# A minibinder against the acyl dehydratase of Bradyrhizobium yuanmingense

The starting design was a helical minibinder of 76 residues that rested its third and fourth helices against an acyl dehydratase from Bradyrhizobium yuanmingense. All structures and binding outcomes described here were predicted by computation, and none was measured.

Target sequence: MAGYIDLKDYAARKGQAVGTSRWFEIDQKRINEFAEVTEDRQFIHVDPEEAAKTPFRGTIAHGFLTLSMLLPMAVDALPGINGRIMSVNYGFDKIRFVTPVPSGSKIRAHFKLVDVTPRSPMEFLTRSEVSVEIQGIEKPALIAEWLGIAHFAEPMEI

Starting binder sequence: SKMEEALREFLSEYYTEEEIEELMELIREAIEVQGYDEDKFFFYLLLYFRFMIEDGDPEEILREAMEFLREMIAKR

Co-folded model of the target and the binder:
């Protein structure tokens, strides 16, 4: 947890790395639960015996599971913003699934602030570049440009 | 087989005929040694390449596939 920062000071970090999360384990239990909740039970995710017969050498996480972990990784990695009453997961300009995450791997996210722009006096769009690292693997699991909307109870300045 | 032809056609966009034939020989040998279902195993290789090739290094991807196949051949 990086503590709290004023919106103006956070926005001033435009173009800079703003946080890296702790490691999160993507074990087979988590993958199986995600498979059930999303109804994506393809063998490559949930059948270790058959997955071992592929060059992956075992099961891999769903790409969307890795993506879904961005929120807890961001909560861990990024500072809180003084006066923010709500944060909305607004969307993405880009998502690319680069490297499959083997079952049992640990992942963490690296965040770089692209910019913070006002949408209204109380509403600010945050744009972050995200890279999800797989421990021990050089290429990232995914890269993304992630959009959030920060809401405040009073007008703010950047 | 149809799956072998599908894999070969896909790989032709990324690899030379020599590279593809070397890989196919390893696949056929792995199938024979392990007793794998031919269509299923070619599908497993196609799945791997489709997953890896778009954002990966083709040479590295091929090397890793060949290493896996050599291990399967050695495992009798």
């Amino acid at each position: 947890m990086a503590g709290y920062i004023d919106l103006k000071d956070y926005a001033a970090r435009k173009g800079q790395a703003v946080g890296t999360s702790r490691w999160f384990e993507i074990d087979q239990k988590r993958i199986n639960e995600f498979a059930e909740v999303t109804e994506d039970r393809q063998f490559i995710h949930v059948d270790p015996e058959e997955a071992a017969k592929t060059p992956f050498r075992g099961t891999i996480a769903h790409g969307f599971l890795t993506l879904s972990m961005l929120l807890p990784m961001a909560v861990d990695a990024l500072p809180g913003i003084n006066g923010r009453i709500m944060s909305v997961n607004y969307g993405f300009d880009k998502i690319r699934f680069v490297t499959p995450v083997p079952s049992g791997s640990k992942i963490r996210a690296h965040f770089k602030l692209v910019d913070v722009t006002p949408r209204s006096p109380m509403e600010f769009l945050t744009r972050s570049e995200v890279s999800v690292e797989i421990q021990g693997i050089e290429k990232p699991a995914l890269i993304a440009e992630w959009l959030g909307i920060a809401h405040f109870a009073e007008p703010m300045e950047i | 087989s149809k799956m072998e032809e599908a894999l070969r056609e896909f790989l032709s966009e990324y690899y030379t005929e020599e590279e593809i034939e070397e890989l196919m020989e390893l696949i056929r040998e792995a199938i024979e040694v392990q007793g794998y279902d031919e269509d299923k195993f070619f599908f497993y290789l196609l799945l791997y390449f489709r997953f890896m090739i778009e954002d990966g290094d083709p040479e590295e991807i091929l090397r890793e596939a060949m290493e896996f196949l050599r291990e399967m051949i050695a495992k009798r």

Helix 3 supplied most of the interface. Its Tyr44 lay against target Phe43, Lys53 and Thr54 and formed a hydrogen bond with target Glu50, while its Leu47 met target Phe43 and Ile44. Binder Leu45 and Tyr48 both touched target Pro55. Binder Tyr48, Phe51 and Met52 gathered around target Phe56, with the latter two reaching target Pro100 and Phe51 also meeting target Ile60.

On helix 4, binder Phe68 covered target Lys53, Thr54, Pro55 and Arg57, and binder Glu71 formed a salt bridge with that arginine. From the binder's loops, Tyr36 leaned on target Lys53 and Asp55 paired with target Arg96. Every replacement below was made in the binder, and each variant was compared with the current lead, meaning the best design up to that point.

## Target Pro55 and the aromatic face of helix 3

The p.Ala65Leu variant showed poorer predicted binding. Binder Ala65, on helix 4, had made no consistent contact, whereas leucine reached target Pro55. However, binder Met52 lost its contact with target Phe56, and binder Phe68 lost target Lys53. The larger side chain may have gained its contact by crowding its neighbours.

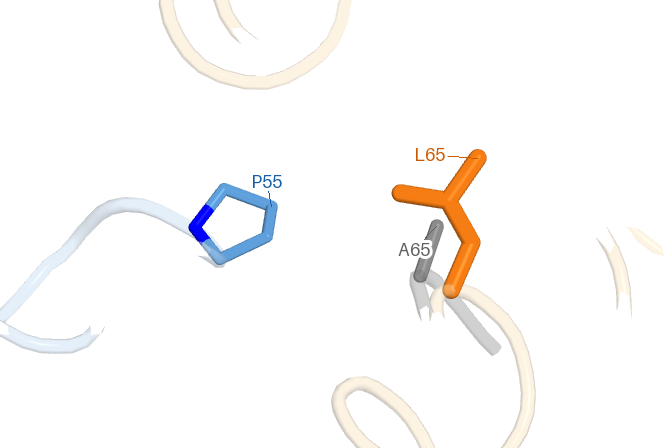
The p.Ala65Leu replacement beside target Pro55, with the old side chain in gray, the new one in orange and the target in blue. The close-ups each come from a single predicted structure, whose polar contacts are dashed; the description keeps to bonds found in a majority of the models.

Given p.Phe43Leu/p.Tyr44Phe/p.Phe51His, the binder was expected to bind far worse. No reliable bound arrangement emerged, so only the old contacts could be read. Binder Phe43 had merely grazed target Phe43, but the other replacements removed the hydroxyl that bonded to target Glu50 and put a more polar ring by target Phe56, Ile60 and Pro100. Any of the three could have contributed.

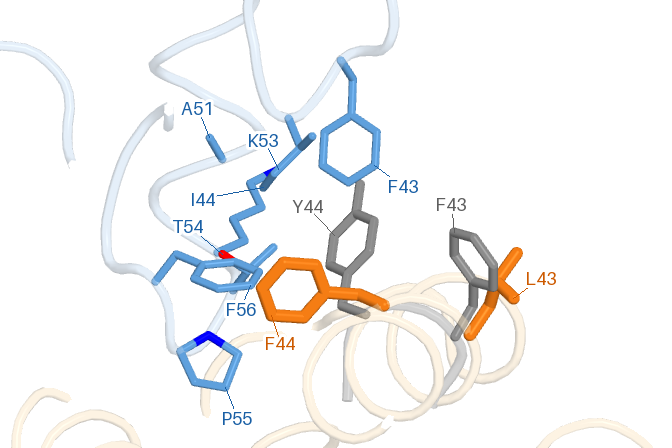
The p.Tyr44Phe and p.Phe43Leu replacements, overlaid on the earlier pose, with target residues including Phe43, Ile44, Lys53 and Thr54.

The p.Ala65Val variant was predicted to be a stronger binder than the starting design, and it became the current lead. Valine reached target Pro55, which alanine had not steadily done. As with leucine, binder Met52 lost target Phe56, but this time binder Phe68 kept target Lys53. A compact hydrophobic group apparently fitted the space with less disturbance.

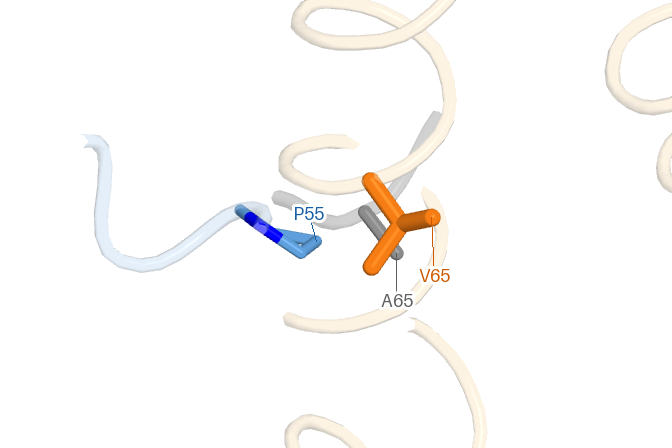
The p.Ala65Val replacement beside target Pro55.

## Around target Glu50 and Arg57

The computed binding call for p.Lys40Asn was a large loss. Binder Lys40, on helix 3, had only brushed target Glu50, yet the asparagine variant could not be placed on the target with confidence. So light a contact did not explain the size of the effect, although opposite charges can attract without close packing.

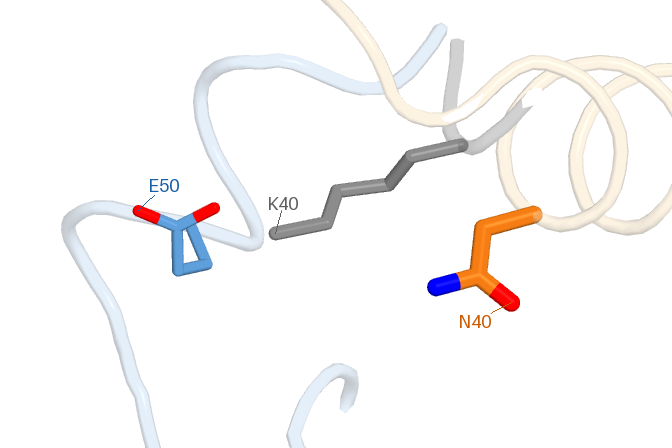
The p.Lys40Asn replacement near target Glu50.

The p.Lys40Glu variant showed much poorer predicted binding, again without a dependable pose. Glutamate would put a negative charge near target Glu50. Since neutral asparagine had also fared badly, loss of the lysine, perhaps of its positive charge, was a better shared explanation than repulsion alone.

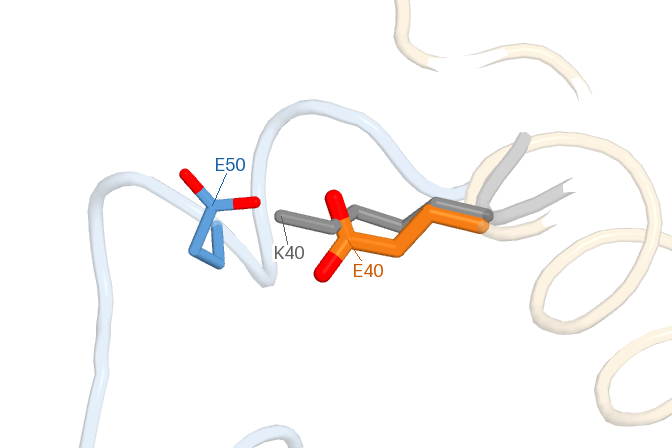
The p.Lys40Glu replacement, overlaid on the earlier pose, near target Glu50.

With p.Glu67Leu, the binder was expected to bind about as well as before. Both side chains only skimmed target Arg57 from helix 4, suggesting that neither the charge nor the added hydrophobic surface mattered much here. The replacement was not kept.

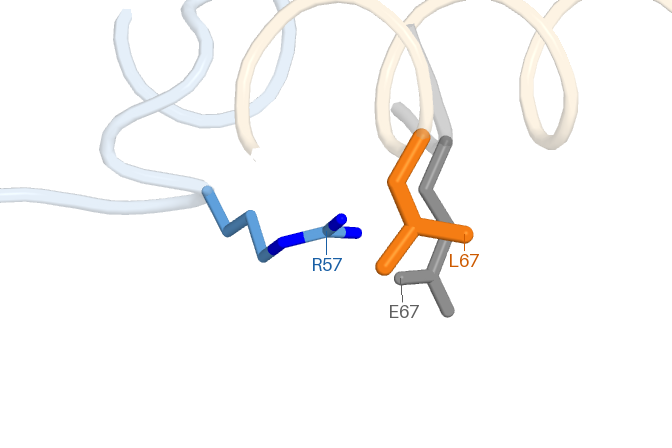
The p.Glu67Leu replacement near target Arg57.

## The patches around target Phe43 and Phe56

The p.Tyr44Lys/p.Leu47Asn/p.Asp57Ser variant was modelled as a weaker binder than the current lead. Binder Lys44 retained target Phe43 and Thr54 and made a salt bridge with target Glu50, but lost target Lys53. Binder Asn47 gave up leucine's hold on target Phe43 and Ile44, while binder position 57 stayed in marginal contact with target Lys139. Elsewhere, binder Phe51 lost target Ile60 and binder Asp55 lost target Val98. Reduced hydrophobic packing plausibly outweighed the new ion pair, though no single replacement was isolated.

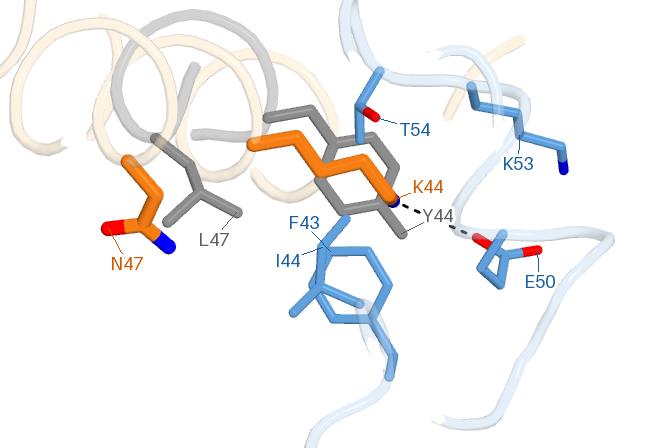
The p.Tyr44Lys and p.Leu47Asn replacements among target Phe43, Ile44, Glu50, Lys53 and Thr54.

For p.Phe41Trp/p.Tyr48Leu/p.Phe68Trp, the computed call was a large loss, and no trustworthy complex was obtained. Binder Phe41 had scarcely met target Lys53, but binder Tyr48 and Phe68 had together covered target Lys53 through Arg57. Removing one ring while enlarging two others may have spoiled the fit to that stretch.

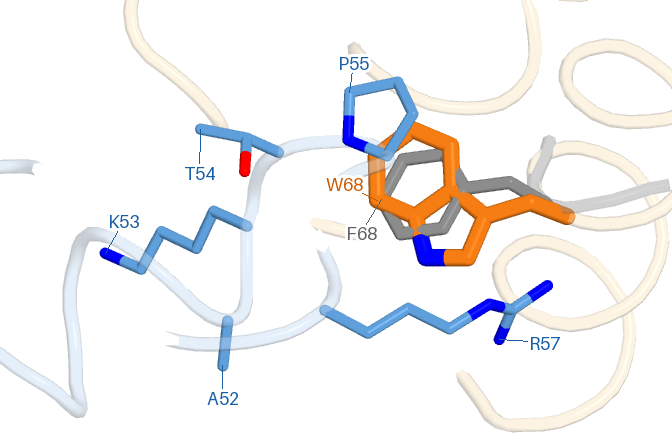
The p.Phe68Trp replacement, overlaid on the earlier pose, with target Ala52, Lys53, Thr54, Pro55 and Arg57.

The p.Glu25Ser/p.Phe51Met/p.Val65Gln variant showed far poorer predicted binding, and its position on the target was uncertain. Binder Glu25, on helix 2, had made no regular contact. Binder Phe51 had met target Phe56, Ile60 and Pro100, and binder Val65 had met target Pro55. A longer, polar glutamine may have been ill suited to the space at position 65, but this variant could not separate the three effects.

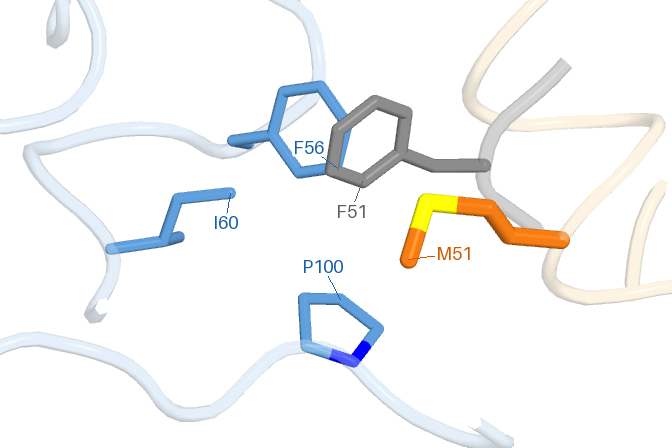
The p.Phe51Met replacement with target Phe56, Ile60 and Pro100.

## The target stretch from Ala52 to Arg57

Given p.Glu19Gln/p.Leu45Gln/p.Met72Lys, the binder was expected to bind better, and all three replacements joined Val65 in the current lead. Binder position 19 had no stable contact before or after. Binder Gln45 rested on target Pro55 as leucine had, and binder Lys72 just reached target Ala52, where methionine had made no steady contact. These small differences did not explain the gain or show which replacement produced it.

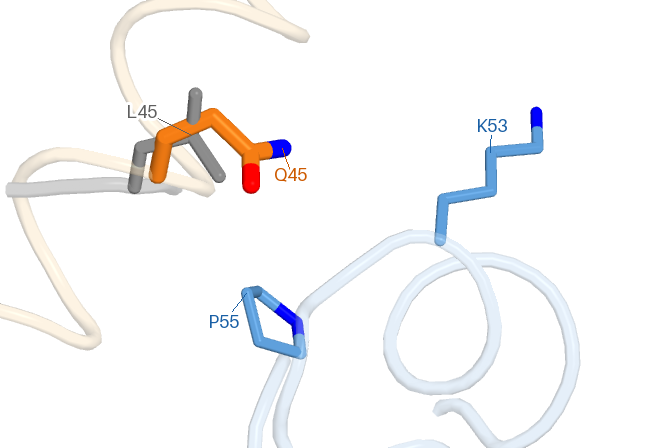
The p.Leu45Gln replacement beside target Lys53 and Pro55.

The p.Tyr48Leu variant was predicted to be a far weaker binder than the current lead. Tyrosine had spanned target Pro55 and Phe56, and with leucine no convincing pose was found. Aromatic rings pack well against both proline and phenylalanine, and a shorter, branched side chain probably could not serve the same role. Here the replacement was damaging even without the two tryptophans that had accompanied it earlier.

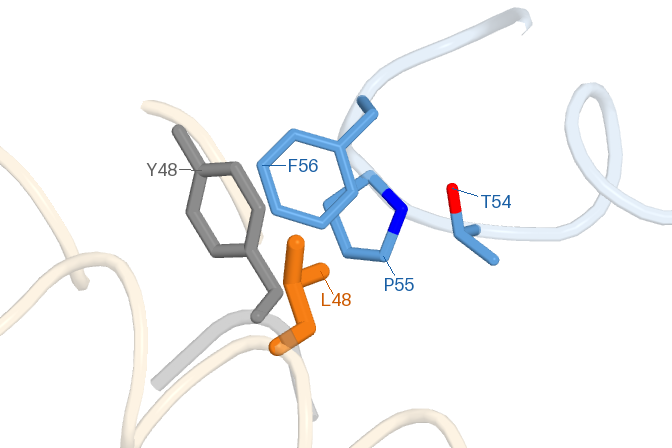
The p.Tyr48Leu replacement, overlaid on the earlier pose, with target Thr54, Pro55 and Phe56.

The predicted binding call for p.Phe68Glu was a large loss. Glutamate still touched target Pro55 and Arg57 but lost the ring's contacts with target Lys53 and Thr54. Binder Leu47 gained target Phe56, and binder Lys72 gained both contact with target Lys53 and a hydrogen bond to the backbone of target Ala52. These did not compensate, suggesting that the site needed a broad nonpolar surface more than a negative charge near its basic residues.

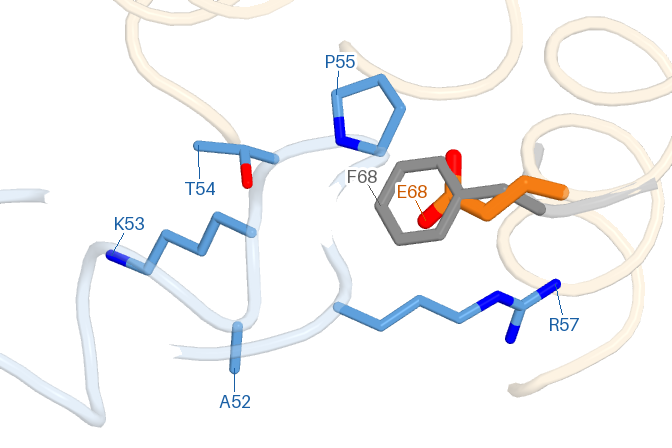
The p.Phe68Glu replacement with target Ala52, Lys53, Thr54, Pro55 and Arg57.

The p.Tyr44Leu variant showed poorer modelled binding. Leucine preserved the contacts with target Phe43, Lys53 and Thr54 but could not hydrogen-bond to target Glu50, which instead formed a salt bridge with binder Lys40. Binder Gln45 also bonded to the backbone of target Lys53, and binder Met52 regained target Phe56. Tyrosine's combination of ring and hydroxyl seemed to be worth more than these additions.

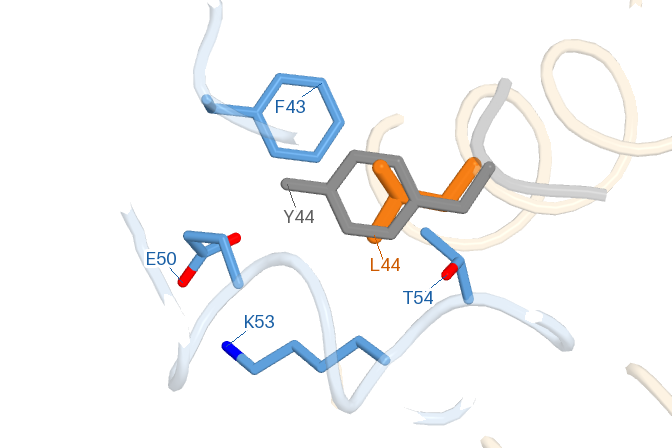
The p.Tyr44Leu replacement among target Phe43, Glu50, Lys53 and Thr54.

With p.Gln45Lys, the binder was expected to bind far worse. Lysine lay against target Pro55 just as glutamine had, so the contacts offered no explanation. Neutral leucine and glutamine had both been accommodated, and a positive charge near target Lys53 was one possible cause.

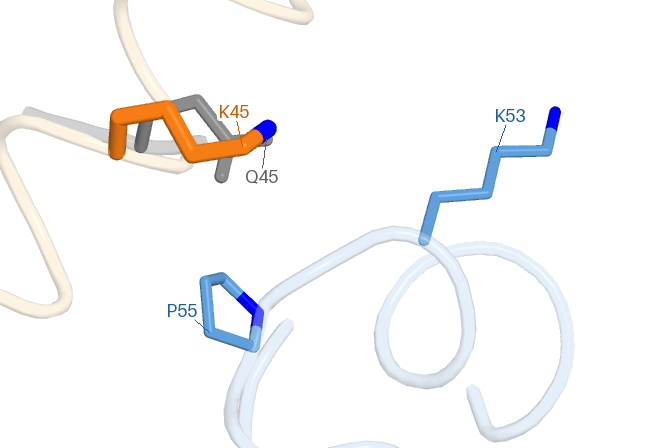
The p.Gln45Lys replacement beside target Lys53 and Pro55.

The p.Val65Gly variant was computed to be a weaker binder than the current lead. Glycine gave up the contact with target Pro55, although binder Met52 recovered target Phe56. Removing the side chain probably left a gap, and glycine may also have loosened helix 4.

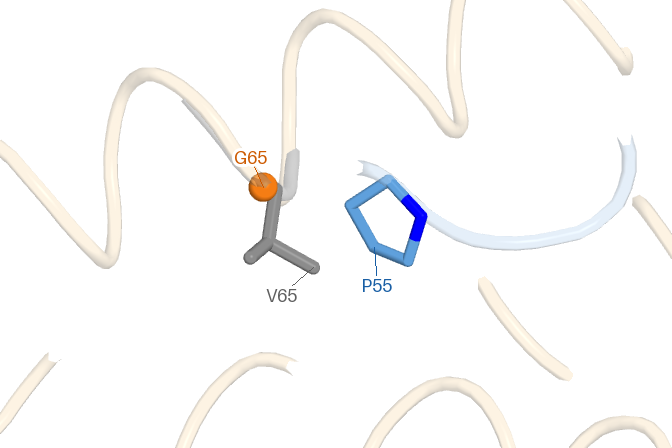
The p.Val65Gly replacement beside target Pro55.

## Toward target Ile60, Pro100 and Lys139

The computed binding call for p.Phe51Met was a gain, and this variant became the current lead. Methionine kept phenylalanine's contacts with target Phe56 and Ile60 but dropped target Pro100. Its flexible hydrophobic chain may have settled more easily into the patch, though the contacts alone did not show why. The earlier loss with Met51 therefore probably arose from its companions, p.Glu25Ser and p.Val65Gln, or from the different lead on which it was built.

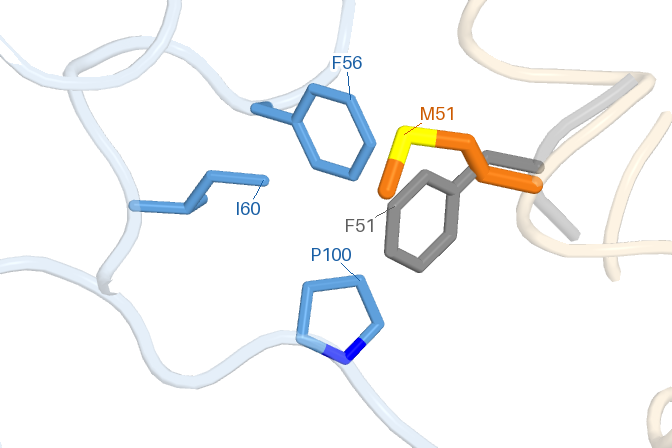
The p.Phe51Met replacement among target Phe56, Ile60 and Pro100.

The p.Glu60Trp variant showed essentially unchanged predicted binding and was not kept. Neither glutamate nor tryptophan made a lasting target contact from this position on helix 4, so the large ring apparently had nothing to engage.

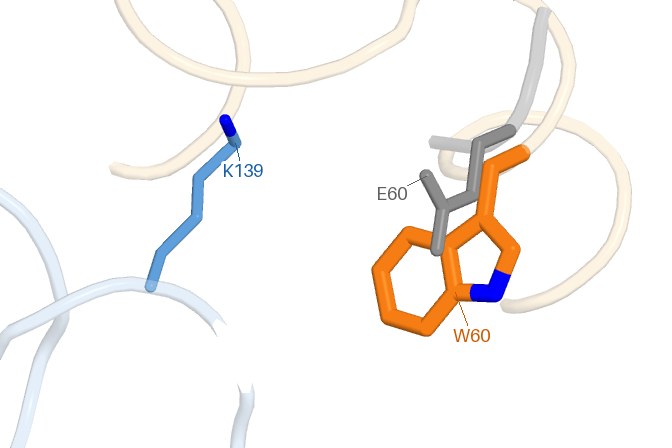
The p.Glu60Trp replacement with target Lys139.

## The whole interface

The best design overall carried p.Glu19Gln/p.Leu45Gln/p.Phe51Met/p.Ala65Val/p.Met72Lys. It was predicted to bind far better than the starting design, and its interface was modelled with confidence.

Final binder sequence: SKMEEALREFLSEYYTEEQIEELMELIREAIEVQGYDEDKFFFYQLLYFRMMIEDGDPEEILREVMEFLREKIAKR

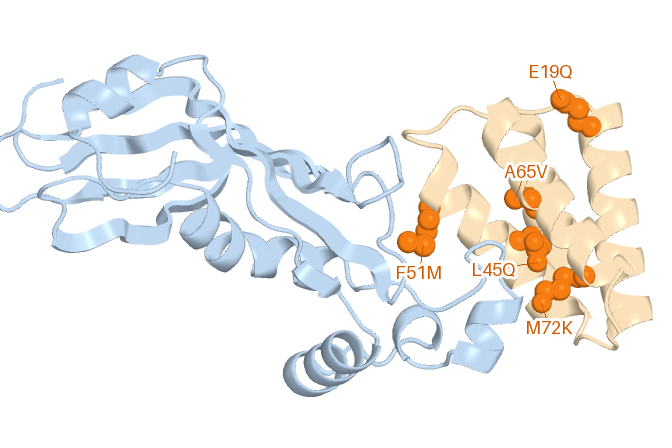
The final complex, with the target in pale blue, the binder in pale orange and the side chains that differ from the start as orange spheres.

The predictions favored aromatic binder residues along the target stretch around Pro55: Tyr44, which also met target Phe43 and bonded to target Glu50; Tyr48, across target Pro55 and Phe56; and Phe68, over target Lys53, Thr54, Pro55 and Arg57. Beside them, they favored a compact valine at binder position 65 and a flexible methionine at 51, with binder Leu47 and Met52 completing the hydrophobic face. Binder Asp55 and Glu71 retained their salt bridges to target Arg96 and Arg57, though neither was tested by replacement.

The predictions also favored keeping lysine at binder position 40 and a neutral side chain at 45. They argued against leucine in place of either central tyrosine, glutamate at 68, lysine at 45, and a side chain at 65 as large as leucine or as small as glycine. Extra hydrophobic bulk at the peripheral binder positions 60 and 67 brought no predicted benefit.